The target was a methyltransferase FkbM domain-containing protein from the Parcubacteria group, possibly a single domain of it: MLRNLNFEGHKITFEERDEVDRSVAAEIFKFREYRAAEPVIKSAKTIIDVGAHVGLFSLYCLALNPAVKVIALEPEPNNFARLTGTLALNSVTSVRATPLALAAKTGQARLLLAPDSHNHHLVPKDDPGEGISVKTASLSGLRKQEKLGPIDLIKMDIEGGEYEVVASWTPTDFASVKNIILEYHDTVKNGRKILEKIFRENGFGVQTFPNKFCRRLGFIWANNKRK

The starting binder was a 119-residue nanobody: QVKLQESGGGLVQPGGSLRLSCASSVPPLTLVFIGWYRQAPGKQRELVAGILGGGYLYYADSVKGRFTISRDDAKNTVFLQMNSLTTEDTAVYYCNANEYVGGLLQQYWGQGTQVTVSS

Predicted starting complex, target first:
Amino acid sequence: MLRNLNFEGHKITFEERDEVDRSVAAEIFKFREYRAAEPVIKSAKTIIDVGAHVGLFSLYCLALNPAVKVIALEPEPNNFARLTGTLALNSVTSVRATPLALAAKTGQARLLLAPDSHNHHLVPKDDPGEGISVKTASLSGLRKQEKLGPIDLIKMDIEGGEYEVVASWTPTDFASVKNIILEYHDTVKNGRKILEKIFRENGFGVQTFPNKFCRRLGFIWANNKRK
Amino acid sequence: QVKLQESGGGLVQPGGSLRLSCASSVPPLTLVFIGWYRQAPGKQRELVAGILGGGYLYYADSVKGRFTISRDDAKNTVFLQMNSLTTEDTAVYYCNANEYVGGLLQQYWGQGTQVTVSS
């Protein structure tokens, strides 16, 4: 079923297949869970949407800043088809949609398929769960592939892979990113605090917004203090 | 480049039917989206019906149950069957296609076909 909503004077159309799609749309557009990033989004030139799923965050960015360029990463083929379909439904030609996962290394990895398509995540290749092979890129690999200059914002929602990805970044990678909004999924005790430490050690100011009802979830806002 | 050519427009009485055709220079199954927009005088262009990648069908609420979109992949053609037409359906109907090229969506438009519903 297709739904329309109005956000910041823009009509947004998206496919709602289930209650989870409705909930994600409400989180982004009604509850504005990414509101800490809105001042940056409004002036950004380049945003990377990591874990783009069906493209709702990318549409949110364009509603706030029609001139922004977004690179949307979604490795799962069914979600990727929905992403490009969502862009087509909204006549969006300024989002670069790429069927790959942001990861520690450029190459391939296994993506574990979850019943909720928002919860797909990378696993080791010997994991016994059912998964598919997907293309991956490191941040340095992605920056080279897309010939990126400074990145104004990375949004990262990759269902537990955040630590491994961020821990893999080089000093040049950290320097290339001005702001990060990251939804953490604490699969081990103190995983969030490790992410915070990595960001602070690399010159970022850090703010954390724990989920009120699930302490293993929340958002990290990290802004590059260098320069 | 995708080229699109519409046909089948015309004058019809309220309650009547028309079938629009859109010939595509590429197979519709290779497209992210192929479908129909319309633009009435003094109004903005609006999405009417479409076929998304994977075969999912879209219909605007104003046309649900009256319009049917379909495709013939062997002939690279998309159809819009329009039944129970009202004067509110009077517009220029445009075929639109979206192709994924180099990481970006490229949009292509036909020249449009006039549909006029009048008593």
């Amino acid at each position: 079923m297709l739904r329309n909503l109005n956000f910041e004077g823009h009509k947004i159309t998206f496919e709602e297949r289930d209650e989870v799609d409705r909930s994600v749309a409400a989180e982004i557009f009604k509850f504005r869970e990414y509101r800490a990033a809105e001042p940056v989004i409004k002036s950004a030139k380049t945003i990377i949407d990591v874990g783009a799923h069906v493209g709702l965050f990318s549409l949110y960015c364009l509603a706030l800043n029609p001139a922004v360029k977004v690179i949307a990463l979604e490795p799962e083929p069914n979600n990727f088809a929905r992403l490009t379909g969502t862009l087509a439904l909204n006549s969006v030609t300024s989002v670069r949609a790429t069927p790959l996962a942001l990861a520690a290394k450029t190459g391939q990895a296994r993506l574990l398929l979850a019943p909720d398509s928002h919860n797909h995540h990378l696993v080791p290749k010997d994991d016994p769960g059912e998964g598919i092979s997907v293309k991956t890129a490191s941040l340095s690999g992605l920056r080279k592939q897309e010939k990126l200059g400074p990145i104004d914002l990375i949004k990262m929602d990759i269902e537990g892979g955040e630590y491994e990805v961020v821990a893999s970044w080089t000093p040049t990678d950290f320097a290339s990113v001005k702001n990060i909004i990251l939804e953490y999924h604490d699969t081990v005790k103190n995983g969030r605090k490790i992410l915070e430490k990595i960001f602070r050690e690399n010159g970022f100011g850090v703010q954390t917004f724990p989920n009120k009802f699930c302490r293993r979830l929340g958002f990290i806002w990290a802004n590059n203090k260098r320069k | 480049q995708v080229k699109l050519q519409e046909s089948g427009g015309g004058l019809v009485q309220p309650g009547g039917s028309l079938r629009l055709s859109c010939a595509s220079s590429v197979p519709p199954l290779t497209l992210v989206f192929i479908g129909w927009y319309r633009q009435a005088p003094g109004k903005q262009r609006e999405l009417v019906a479409g076929i998304l990648g994977g075969g999912y069908l879209y219909y605007a609420d104003s046309v649900k149950g009256r319009f049917t979109i379909s495709r013939d992949d062997a002939k690279n053609t998309v159809f819009l069957q329009m039944n129970s037409l009202t004067t509110e359906d009077t517009a220029v109907y445009y075929c639109n296609a979206n192709e994924y090229v180099g990481g970006l969506l490229q949009q292509y438009w036909g020249q449009g076909t006039q549909v006029t519903v009048s008593s």

The site centred on target residues F80 to A97, which run from a helix through a loop into a strand. Numbering is sequential along each chain and follows no antibody scheme. The binder's CDR1 set V32 and F33 against the helix, while CDR2 touched the helix and reached target L2 and E15. CDR3 lay across helix, loop and strand, with binder G102 and G103 making backbone hydrogen bonds to target R96 and A97.

All structures and changes in binding described here were computed, and none was checked by experiment. Each variant was made from, and compared with, the best design so far, called the working design.

L104Y, in CDR3, was predicted to bind far more tightly. The leucine had rested only on target R96, whereas the tyrosine covered target S94, V95 and R96. A broad, flat ring probably suited this stretch, where the loop enters the strand, because it could lie along several residues at once. This variant became the working design.

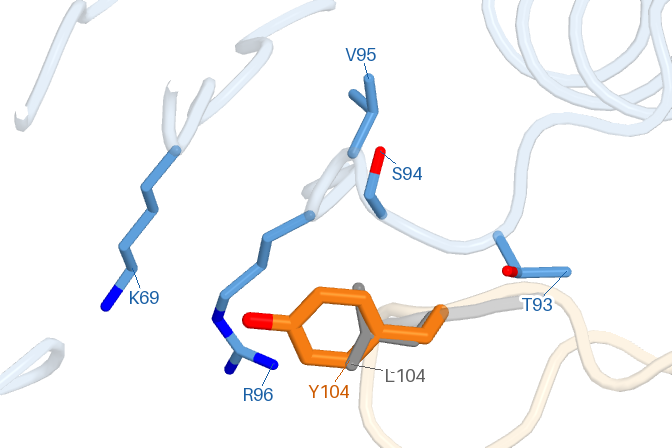
L104Y is shown near target S94, V95 and R96, with the old side chain gray, the new one orange and target residues blue. Only one of the repeated predictions is pictured each time, with dashes for its possible hydrogen bonds; some don't hold up in repeat predictions, and the text doesn't count them.

With V32F, in CDR1, computed binding went down sharply. The valine had sat against T84 on the target helix, and the phenylalanine variant could not be placed reliably. The ring may have been too large for a position so close to the helix, though no trustworthy structure showed a clash. Valine stayed.

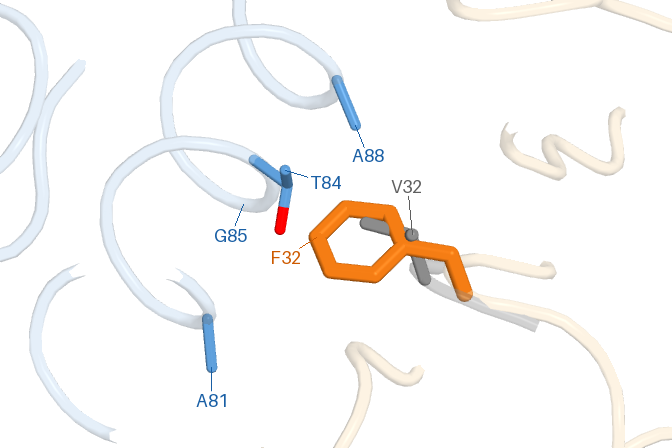
V32F is shown beside target A81, T84, G85 and A88.

Y104I ranked far worse and was dropped. No dependable bound arrangement emerged to compare with the tyrosine's contacts on target S94, V95 and R96. Isoleucine and leucine are both hydrophobic and both fell well short of tyrosine, which suggested that shape and reach mattered here more than greasiness alone.

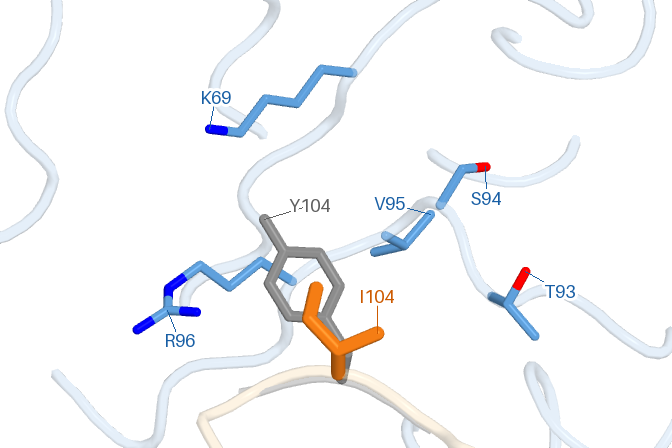
Y104I is shown with target S94, V95 and R96.

Y100L, in CDR3, left computed binding essentially unchanged. Leucine kept the packing against target F80 and T84, but gave up the tyrosine's contact with target A97, including a hydrogen bond to its backbone. The hydrophobic contact was therefore probably the useful part. A hydrogen bond can be worth little overall, since both partners must give up water to form it. The working design kept Y100.

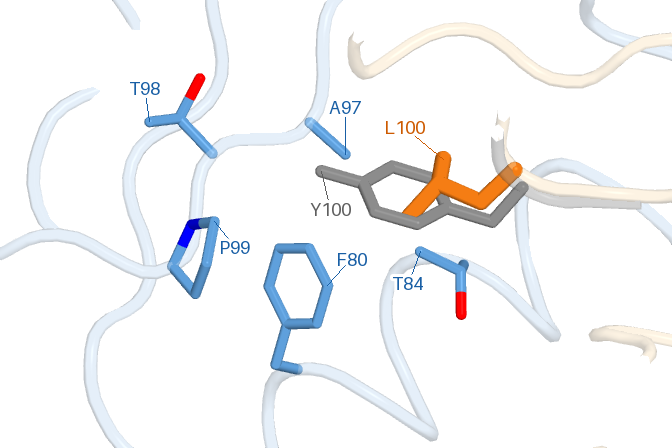
Y100L is shown among target F80, T84 and A97.

Q107Y, near the end of CDR3, was predicted to bind much more weakly. The glutamine had touched target S91 and T93 and hydrogen-bonded to the S91 backbone. The tyrosine variant gave no reliable model of the complex, so a poor fit of the ring against this loop was only a guess. It was not kept.

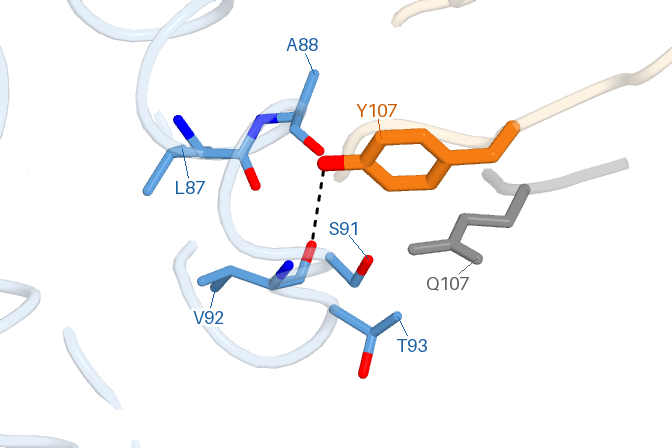
Q107Y is shown near target S91, V92 and T93.

Q107N also ranked far worse. Asparagine carries the same amide on a chain one carbon shorter, and it only grazed target T93, with no bond to target S91. The amide apparently needed glutamine's length to reach the loop, so even this conservative mutation was rejected.

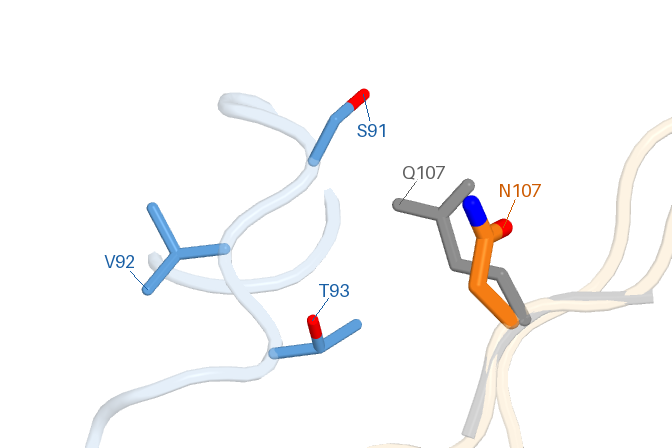
Q107N is shown beside target S91, V92 and T93.

Computed binding went down steeply with Q107H as well, and the variant's position on the target was uncertain. Histidine can form hydrogen bonds, but its rigid ring may not have reproduced glutamine's approach to the target S91 backbone. Together, the replacements suggested a need for a slender, flexible polar side chain, and Q107 remained.

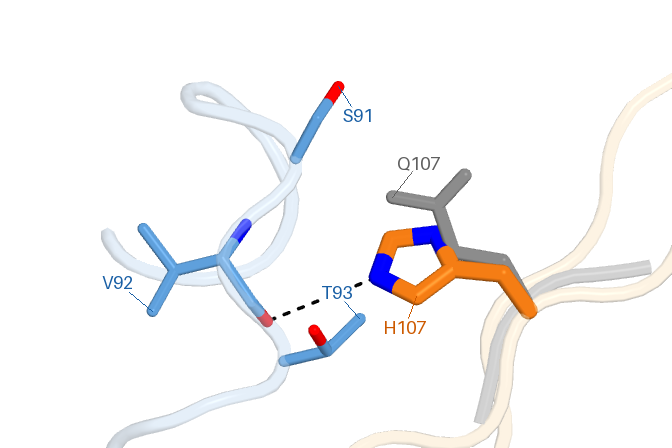
Q107H is shown with target S91, V92 and T93.

N98F, in CDR3, ranked better. The asparagine had touched target A88, and phenylalanine kept that contact while extending to target S91. Nearby, contact with target T93 passed from binder Q107 to L105. The larger side chain plausibly filled space at the end of the helix, and the working design now carried L104Y+N98F.

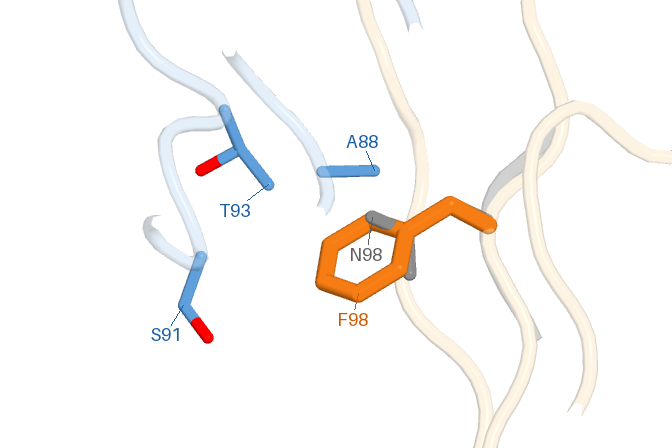
N98F is shown near target A88, S91 and T93.

F98N+Y104S was predicted to bind far more weakly and was set aside. It removed one ring from target A88 and S91 and another from target S94 to R96, leaving no credible model of the complex. F98N alone would merely have restored the previous working design, so the size of the drop suggested that the small serine added a cost of its own.

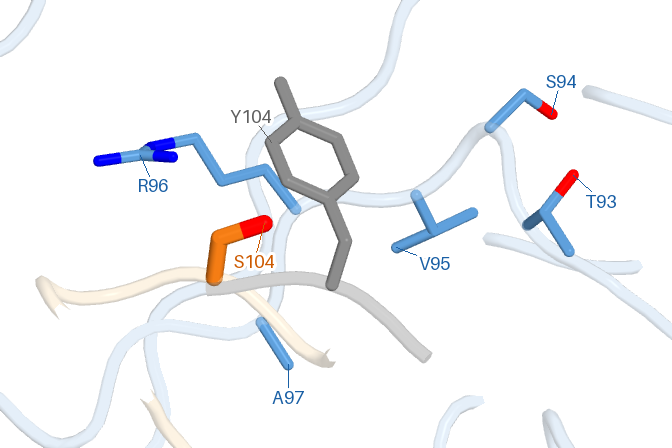
Y104S, one mutation of the pair, is shown with target S94, V95 and R96.

Computed binding went up with F33L+Y58V, in CDR1 and CDR2 respectively. Binder L33 touched target A88 and L89, where phenylalanine had touched only A88, and binder V58 retained the contact with target L2. Binder Y56 gained a contact with target R17 while losing its packing on target L2 and a hydrogen bond to the target M1 backbone. Leucine may have fitted the helix more closely, but neither mutation was tested alone, so neither could take the credit. Both joined the working design.

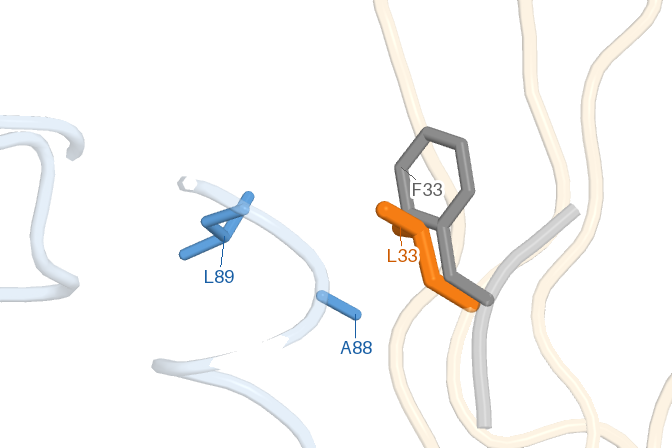
F33L, one mutation of the pair, is shown beside target A88 and L89.

F98A ranked far worse. Alanine scarcely reached target A88 and lost target S91, and binder L105 came away from target T93. Binder Q107 gained packing on target S91, evidently too little to compensate. This supported the idea that binder position 98 needed bulk, and phenylalanine stayed.

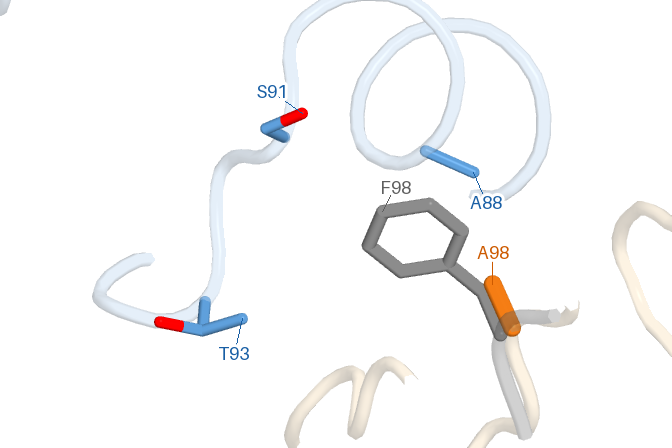
F98A is shown with target A88, S91 and T93.

Y104F was predicted to bind about as tightly as the working design. Phenylalanine covered the same target residues, S94, V95 and R96, while binder Y56 picked up a contact with target E15. Since removing the hydroxyl made little difference, the ring seemed to be what counted. With nothing gained, Y104 was retained.

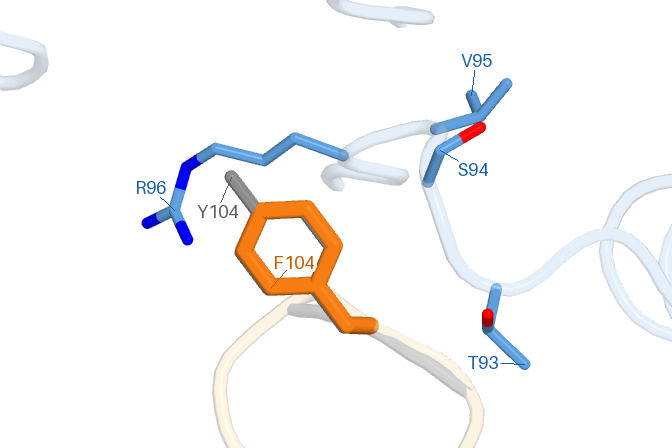
Y104F is shown near target S94, V95 and R96.

Computed binding held steady with F98H+G102D, both in CDR3. Histidine touched target A88 but not S91, and aspartate preserved the glycine's backbone hydrogen bond to target R96. Binder Q107 gained a hydrogen bond to target S91, and binder L105 lost target T93. Both mutations may have been harmless, or a negative charge near the arginine may have offset poorer packing by the smaller ring. The pair could not distinguish these readings and was not carried forward.

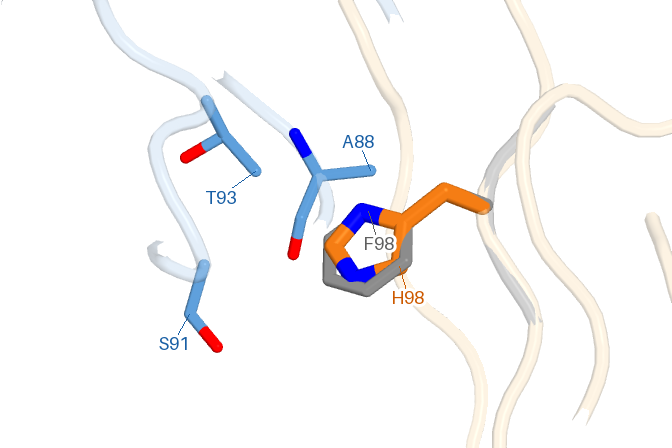
F98H, one mutation of the pair, is shown beside target A88, S91 and T93.

F98Y+Y104F ranked about level with the working design, which stayed as it was. Both rings kept their packing partners, and binder Y98 added a hydrogen bond to target S91. Because Y104F alone had been neutral, the new hydroxyl and its bond appeared to add little.

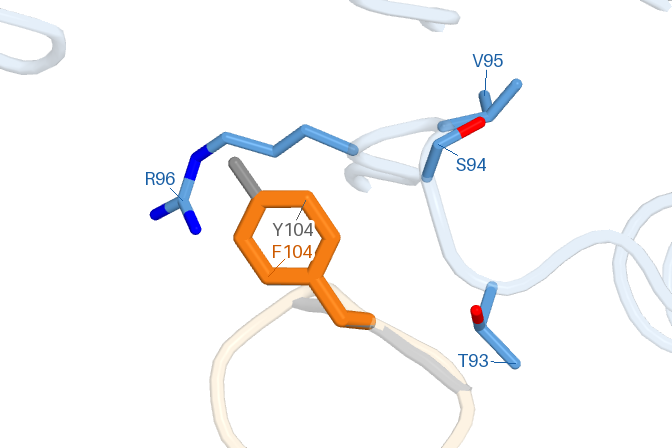
Y104F, here paired with F98Y, is shown with target S94, V95 and R96.

The best design overall carried F33L+Y58V+N98F+L104Y. It had a confidently modelled interface and was predicted to bind far more tightly than the start.

Its sequence was: QVKLQESGGGLVQPGGSLRLSCASSVPPLTLVLIGWYRQAPGKQRELVAGILGGGYLVYADSVKGRFTISRDDAKNTVFLQMNSLTTEDTAVYYCNAFEYVGGYLQQYWGQGTQVTVSS

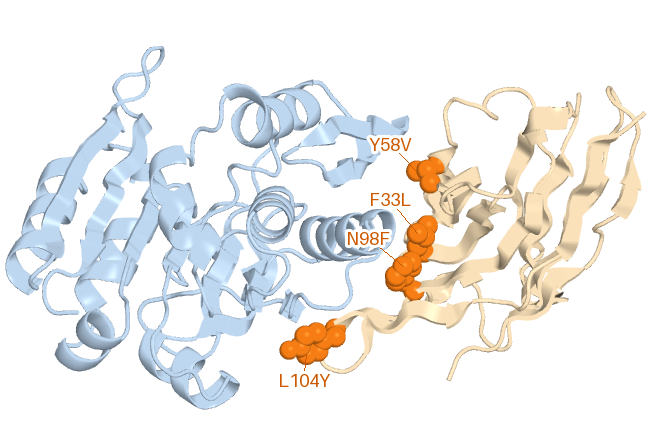
The final complex is shown with the target pale blue, the binder pale orange and the side chains that differ from the start as orange spheres.

For this target, the predictions favored a CDR3 that packed broadly across helix, loop and strand. Binder position 104 did best with an aromatic ring, tyrosine or phenylalanine, over target S94 to R96. Position 98 did best with a ring near target A88 and S91, and position 107 with glutamine beside the loop. At binder position 100, either leucine or tyrosine served against target F80 and T84. Outside CDR3, the favored binder residues were compact and hydrophobic: V32, and L33 with V58 as a pair.

The predictions argued against phenylalanine at binder position 32, small residues at 98, aliphatic or small residues at 104, and shorter or ring-bearing replacements at 107. They gave little reason to add a hydroxyl for its hydrogen bond where a side chain already packed well.